# Mutations in a minibinder against ribosome-binding factor A

The target is ribosome-binding factor A from Pseudomonadota.

Target sequence: MKRPVKRAFPRARRIEAAIRDSVASMVLKGELKDPRLKQIVISGVEVSRDLQVATIYFIVLGERDQGVLAEQRKALGHAAGYIQRRLAHELELRRAPELRFLVDESFEQGSRIDELLRNL

Starting binder, 72 residues: SEEELRRQILRIAERIRKRYGKPYAEVFLAAMEEMSEEERRKVVKELSKMPSEELGYALPWFIEYVQERRAQ

The predicted pose of the binder on its target:
């Protein structure tokens, strides 16, 4: 499954990149305290045309069990309010978009990469 | 040469920055700093073969690598 093509609107693209970077920073700095979120990678953000909804795509290495993915999605859902407040503040938005979290399923070669890196 | 290796590393970091954003490029660069030269050459060789959209699967490993090294 391919990641959706980015929208053509310049403001939406700037907002998408800003959200992507902000959420990635929150995850990497441990500002989302849930340990289930330490191993996710924010792979992209898609903002609706009216800027009301942001879909945040994430990648998980190695664990593709639907139970693990469901727990990670649940953890992101629990953090959504915090993430929205941080985004509204950091990006100076009047209203942060509603957040949705989807697994990025566009990758099919994770096992080759994982094998290479384990042997370092 | 060492200069060529550094150039390749920066090229990969820019690909990560464009595709996944600045924070992930910074994690990659931090991981490269913690590795030996032999490890860097091996990783760079393999990542240079990959399309940018596949680099995302390597990022969780680099995140863990950096965190483990800095916890010590």
């Amino acid at each position: 499954m391919k990641r959706p093509v980015k929208r053509a609107f310049p403001r939406a693209r700037r907002i998408e990149a800003a959200i992507r970077d902000s959420v990635a920073s929150m995850v990497l700095k441990g500002e989302l305290k849930d340990p289930r979120l330490k191993q996710i990678v924010i792979s992209g953000v898609e903002v609706s045309r009216d800027l009301q909804v942001a879909t945040i795509y994430f990648i998980v290495l190695g664990e593709r069990d639907q139970g693990v993915l469901a727990e990670q999605r649940k953890a992101l859902g629990h953090a959504a309010g915090y993430i929205q407040r941080r985004l509204a503040h950091e990006l100076e938005l009047r209203r942060a978009p509603e957040l949705r979290f989807l697994v990025d399923e566009s990758f099919e070669q994770g096992s080759r990469i994982d094998e290479l890196l384990r042997n370092l | 040469s060492e200069e060529e290796l550094r150039r390749q590393i920066l090229r990969i970091a820019e690909r990560i920055r464009k595709r996944y954003g600045k924070p992930y490029a910074e994690v990659f660069l931090a991981a490269m700093e913690e590795m030996s030269e032999e490890e860097r050459r091996k990783v760079v060789k393999e990542l240079s073969k990959m399309p940018s959209e596949e680099l995302g699967y390597a990022l969780p490993w680099f995140i863990e690598y950096v965190q483990e090294r800095r916890a010590q």

All structures and binding effects here are model predictions, and experiments might show otherwise.

## 1. P60D

Binder Pro60, in helix 4, rests against target Val41 and Leu61. P60D is flagged for a possible loss of affinity. The variant cannot be placed reliably, perhaps because a carboxylate is costly to bury against hydrophobic side chains.

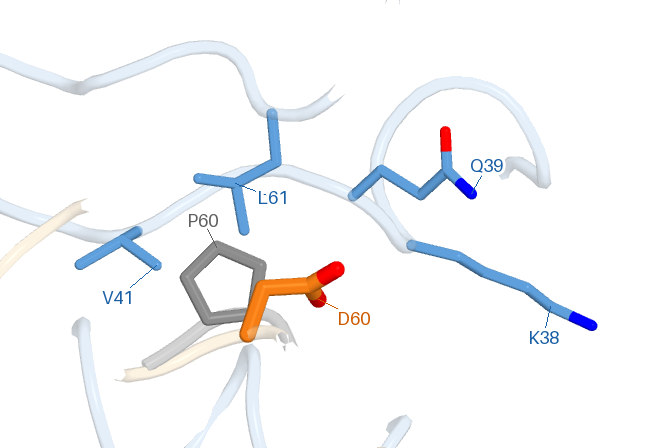
P60D near target Val41 and Leu61, with the old side chain gray, the new one orange and target residues blue. Dashes in these pictures mark polar contacts in a single prediction; the discussion ignores those that don't recur across predictions.

## 2. W61Y

Binder Trp61, in helix 4, contacts target Leu117 and Leu120. With W61Y, the binder is predicted to roughly match the incumbent, which stays. Tyrosine meets target Leu61, Leu117 and Arg118 and hydrogen-bonds to Asp114, possibly offsetting the loss of Leu120.

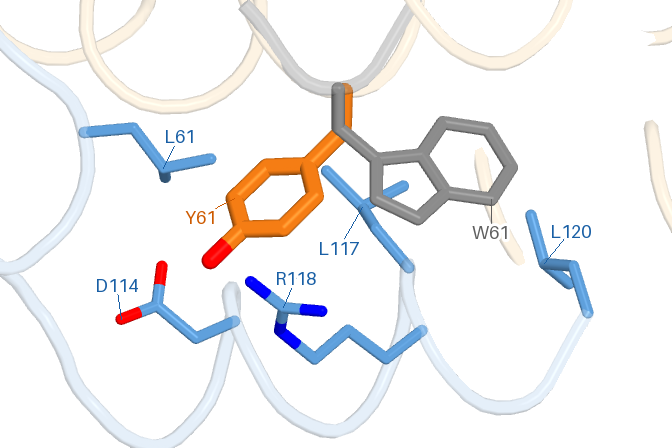
W61Y with target Asp114, Leu117, Arg118 and Leu120.

## 3. G21Y

Binder Gly21, in the loop after helix 1, grazes target Arg20 and Asp21. With G21Y, binding is expected to decrease. No dependable pose emerges; the ring may crowd the turn.

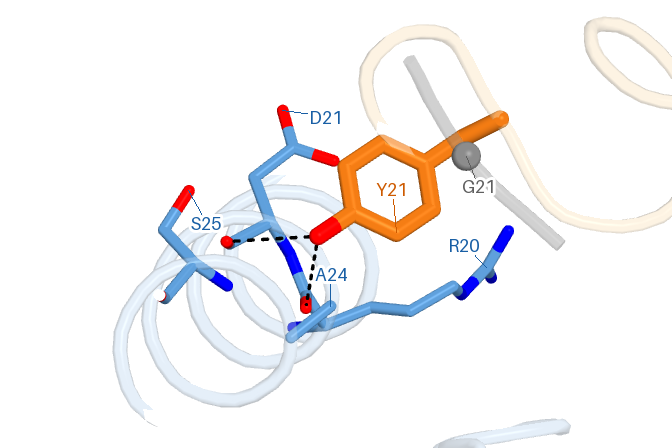
G21Y near target Arg20 and Asp21.

## 4. G21Q

G21Q places a slimmer, polar side chain at the same binder position, beside target Arg20 and Asp21. It is expected to weaken the complex, and the pose is again uncertain. Both substitutions suggest that the turn needs glycine's small size or backbone freedom.

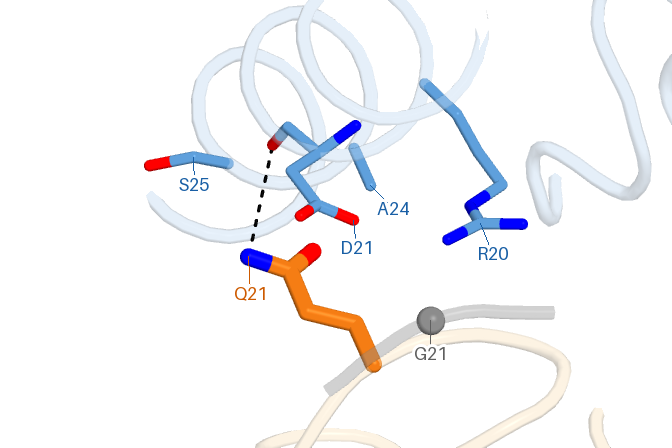
G21Q near target Arg20, Asp21 and Ala24.

## 5. Y24E

Binder Tyr24, in helix 2, lies against target Ala24, Leu28, Val41 and Ile42 and hydrogen-bonds to the Ile42 backbone. Y24E shows a large loss of predicted affinity and has no reliable placement. Glutamate probably leaves this hydrophobic site underfilled while introducing an unpaired charge.

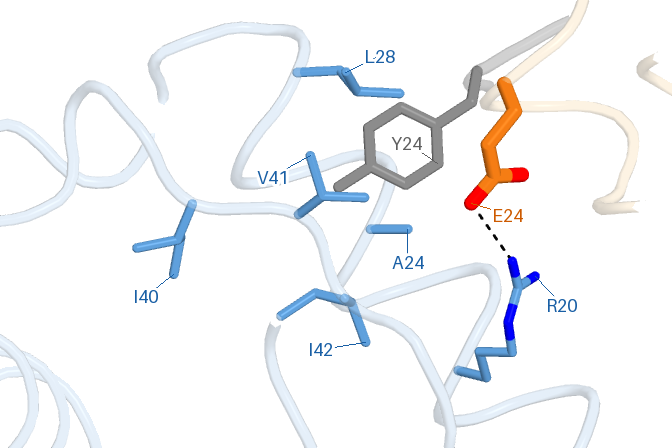
Y24E with target Ala24, Leu28, Val41 and Ile42.

## 6. R19T

Binder Arg19, in helix 1, hydrogen-bonds to the backbone of target Ser43 but lies near the like-charged Arg3. R19T is likely on par with the incumbent in predicted binding and is not kept. Threonine only brushes target Arg20 and Ser43, so relief of repulsion may balance the lost bond.

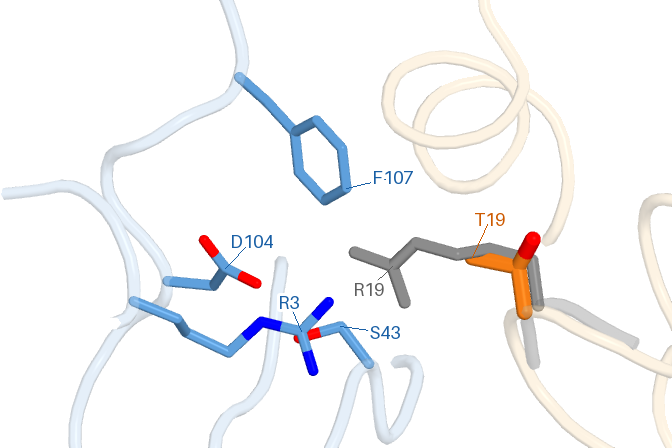
R19T near target Arg3 and Ser43.

## 7. P23I

Binder Pro23, in helix 2, contacts target Asp21 and Ala24. P23I is flagged as probably neutral for affinity and is set aside. Isoleucine reaches target Ser25 and Leu28, and binder Arg19 gains a backbone hydrogen bond to target Arg20. Binder Val27 loses target Leu28, however, so the changes may cancel.

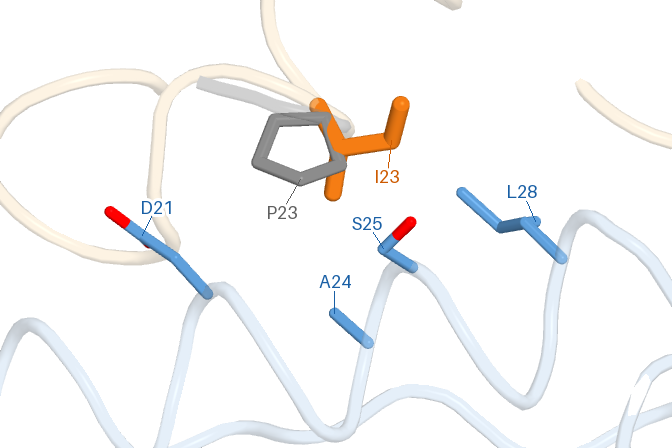
P23I with target Asp21, Ala24, Ser25 and Leu28.

## 8. P23H and M50Y

This step mutates binder Pro23, beside target Asp21 and Ala24, and binder Met50, a loop residue touching target Ile113. The double mutant is predicted to outbind the incumbent and replaces it. His23 meets target Asp21 and Ser25, Tyr50 retains Ile113, and binder Arg19 gains a backbone hydrogen bond to target Arg20. The ring may cover Ile113 better, but this step cannot separate the mutations.

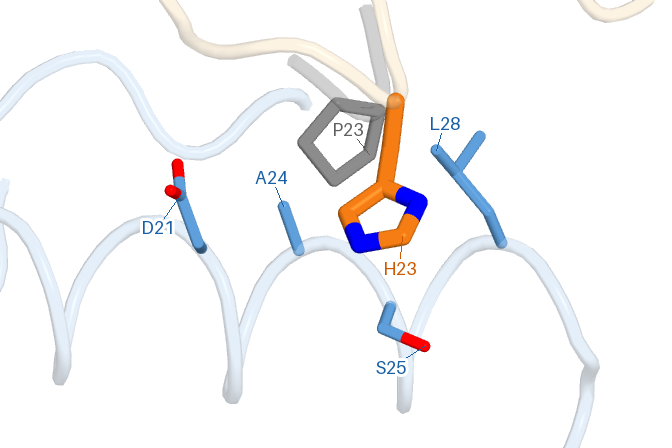
P23H with target Asp21, Ala24 and Ser25.

## 9. E54D

Binder Glu54, in helix 4, makes marginal contact with target Ile113. With E54D, binding is expected to stay level, and the incumbent stands. Aspartate merely skims target Phe107, Gln109 and Ile113; neither acid appears to contribute much.

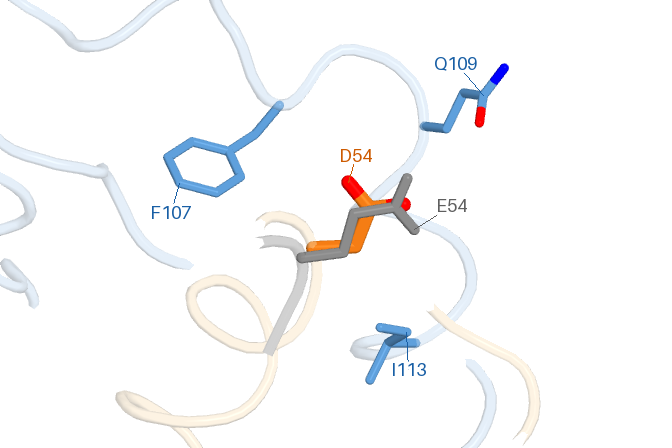
E54D near target Phe107, Gln109 and Ile113.

## 10. W61D

W61D replaces the binder tryptophan lying against target Leu117 and Leu120. It is expected to weaken the complex. The variant has no trustworthy pose, plausibly because a small, charged residue cannot cover leucine as tryptophan and tyrosine do.

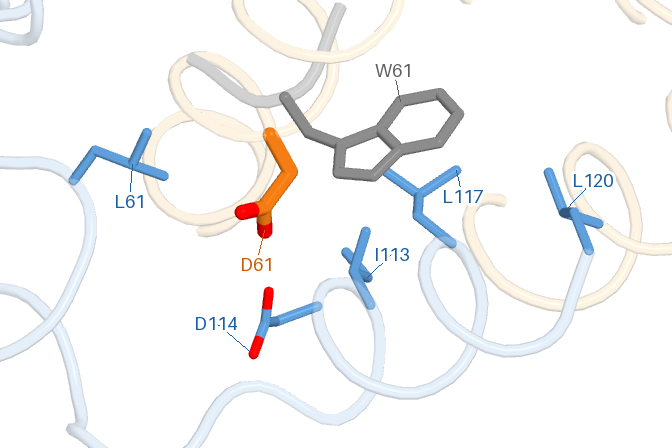
W61D near target Asp114, Leu117 and Leu120.

## 11. E54W

E54W puts an indole in place of the binder glutamate that grazes target Ile113. The variant shows a gain in predicted affinity and becomes the incumbent. Trp54 settles against target Phe107 and Gln109, probably burying surface that both acids leave exposed.

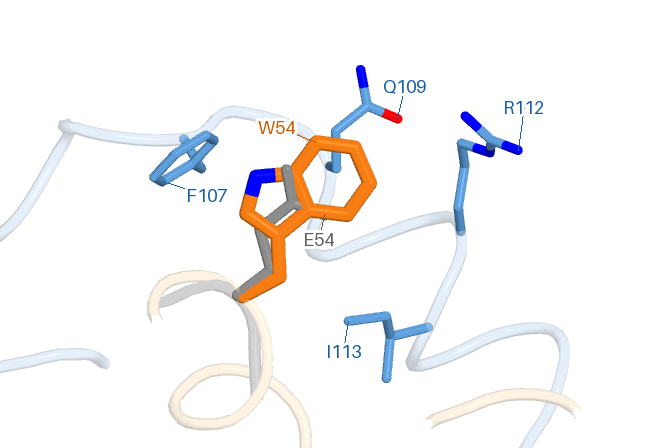
E54W with target Phe107, Gln109 and Ile113.

## 12. Y20H and Y24N

Binder Tyr20, in helix 1, touches target Ser43 and forms a backbone hydrogen bond to Arg20; binder Tyr24 occupies the site around target Leu28 and Ile42. With Y20H and Y24N, the binder is likely much looser than the incumbent. Its placement is unresolved. Losing the Tyr24 ring could suffice, as step 5 suggests, but neither mutation is tested alone.

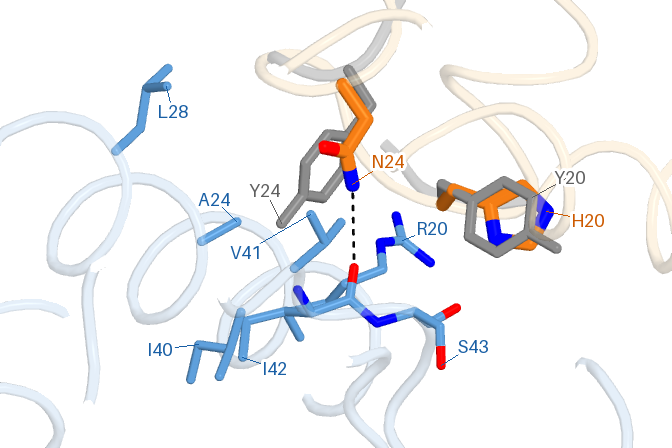
Y24N and Y20H near target Arg20, Leu28, Ile42 and Ser43.

## 13. H23R and K42Y

Binder His23 contacts target Asp21 and Ser25, while binder Lys42, in helix 3, contacts target Leu120. H23R with K42Y is flagged for a possible large loss of affinity. Without a credible pose, the contacts offer no explanation, and either mutation could be responsible.

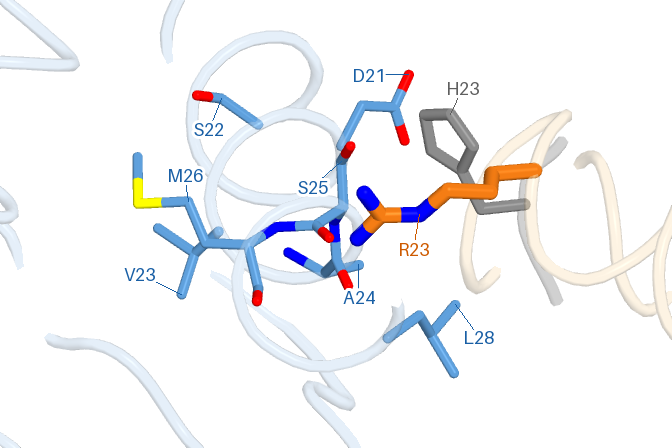
H23R, laid onto the earlier design's pose, near target Asp21, Ala24 and Ser25.

## 14. H23P

H23P returns proline to the binder position where histidine touches target Asp21 and Ser25. The variant is predicted to match the incumbent, so His23 stays. Proline regains its contacts with target Asp21 and Ala24. This suggests that M50Y supplied the gain in step 8, although Trp54 is now also present.

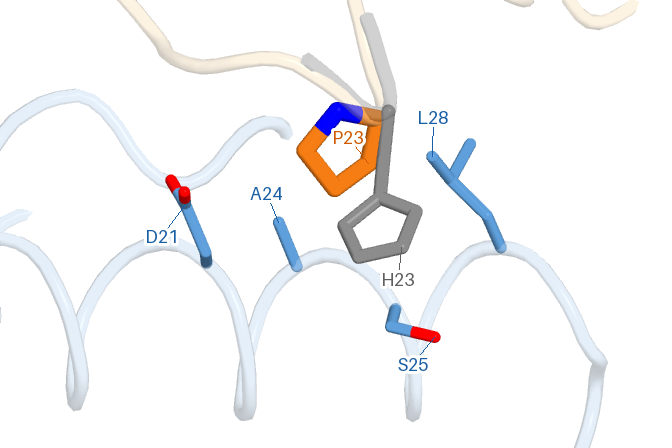
H23P with target Asp21, Ala24 and Ser25.

## 15. Y24W and Y57L

Binder Tyr24 fills its hydrophobic site and bonds to the target Ile42 backbone. Binder Tyr57, in helix 4, touches target Ile59 and Gly110 and hydrogen-bonds to the side chain and backbone of Asp104. With Y24W and Y57L, binding is expected to fall sharply.

Trp24 retains only target Leu28 and Val41, while Leu57 meets target Ile59, Leu61, Phe107 and Gly110. Elsewhere, binder Lys18 takes over Tyr20's bond to target Arg20, Tyr20 reaches target Val41, and Trp61 bonds to the target Leu117 backbone. Losing both tyrosines' hydrogen bonds may outweigh these additions, though each mutation's share is unknown.

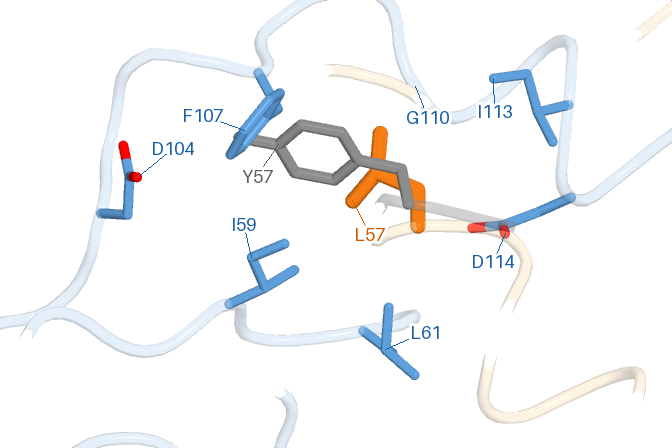
Y57L with target Ile59, Leu61, Asp104, Phe107 and Gly110.

## 16. P60A

P60A trims the binder proline that rests against target Val41 and Leu61. It is expected to weaken the complex greatly. Alanine keeps Leu61 but loses Val41. Since aspartate also fares poorly, proline's shape and backbone constraint may both matter; the contacts alone do not explain so large an effect.

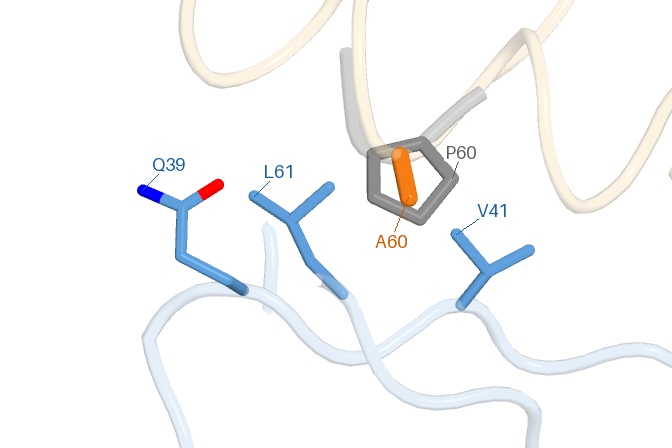
P60A with target Val41 and Leu61.

## 17. W61Y

W61Y is revisited with His23, Tyr50 and Trp54 in place, while binder Trp61 still contacts target Leu117 and Leu120. The variant shows a gain in predicted affinity and becomes the incumbent. Tyr61 meets target Leu117 and Arg118, binder Glu46 and Leu47 reach Leu117, and binder Trp54 adds target Ile113. The smaller ring may let these neighbors close around the target helix, a benefit that, given step 2, seems to depend on the intervening mutations.

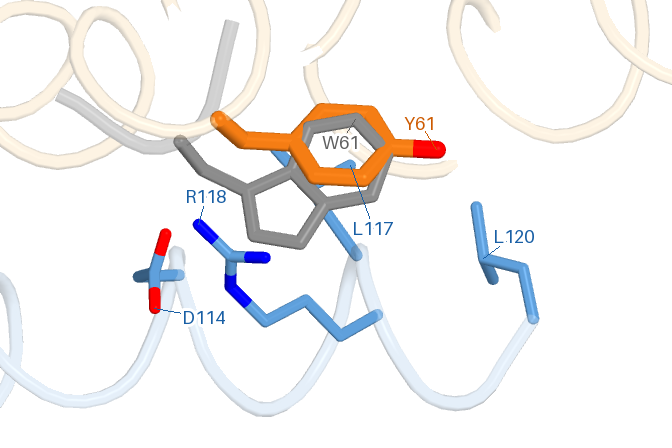
W61Y with target Leu117, Arg118 and Leu120.

## Final design and the target's preferences

The best design carries P23H, M50Y, E54W and W61Y. It is predicted to bind far better than the starting binder, with a confidently modelled interface.

Final sequence: SEEELRRQILRIAERIRKRYGKHYAEVFLAAMEEMSEEERRKVVKELSKYPSEWLGYALPYFIEYVQERRAQ

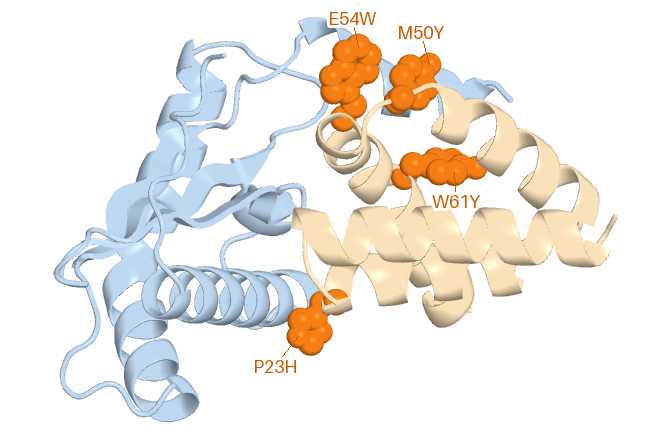
The final complex, with the target pale blue, the binder pale orange and side chains that differ from the start as orange spheres.

The predictions favor covering two largely hydrophobic regions of the target. Around target Ala24, Leu28, Val41, Ile42 and Leu61, they favor binder Tyr24, which combines a ring with a hydrogen bond to the target backbone, and binder Pro60. Glycine is preferred in the nearby turn at binder position 21.

Along the target stretch from Phe107 to Arg118, they favor aromatic binder residues: Trp54 against Phe107 and Ile113, Tyr61 against Leu117 and Arg118, and probably Tyr50 against Ile113. Binder Tyr20 and Tyr57 seem worth retaining, although each is changed only alongside Tyr24.

Binder position 19 tolerates arginine or threonine, and position 23 accepts proline, isoleucine or histidine. The predictions disfavor acids at binder positions 24, 60 and 61, alanine at 60, and tyrosine or glutamine at 21.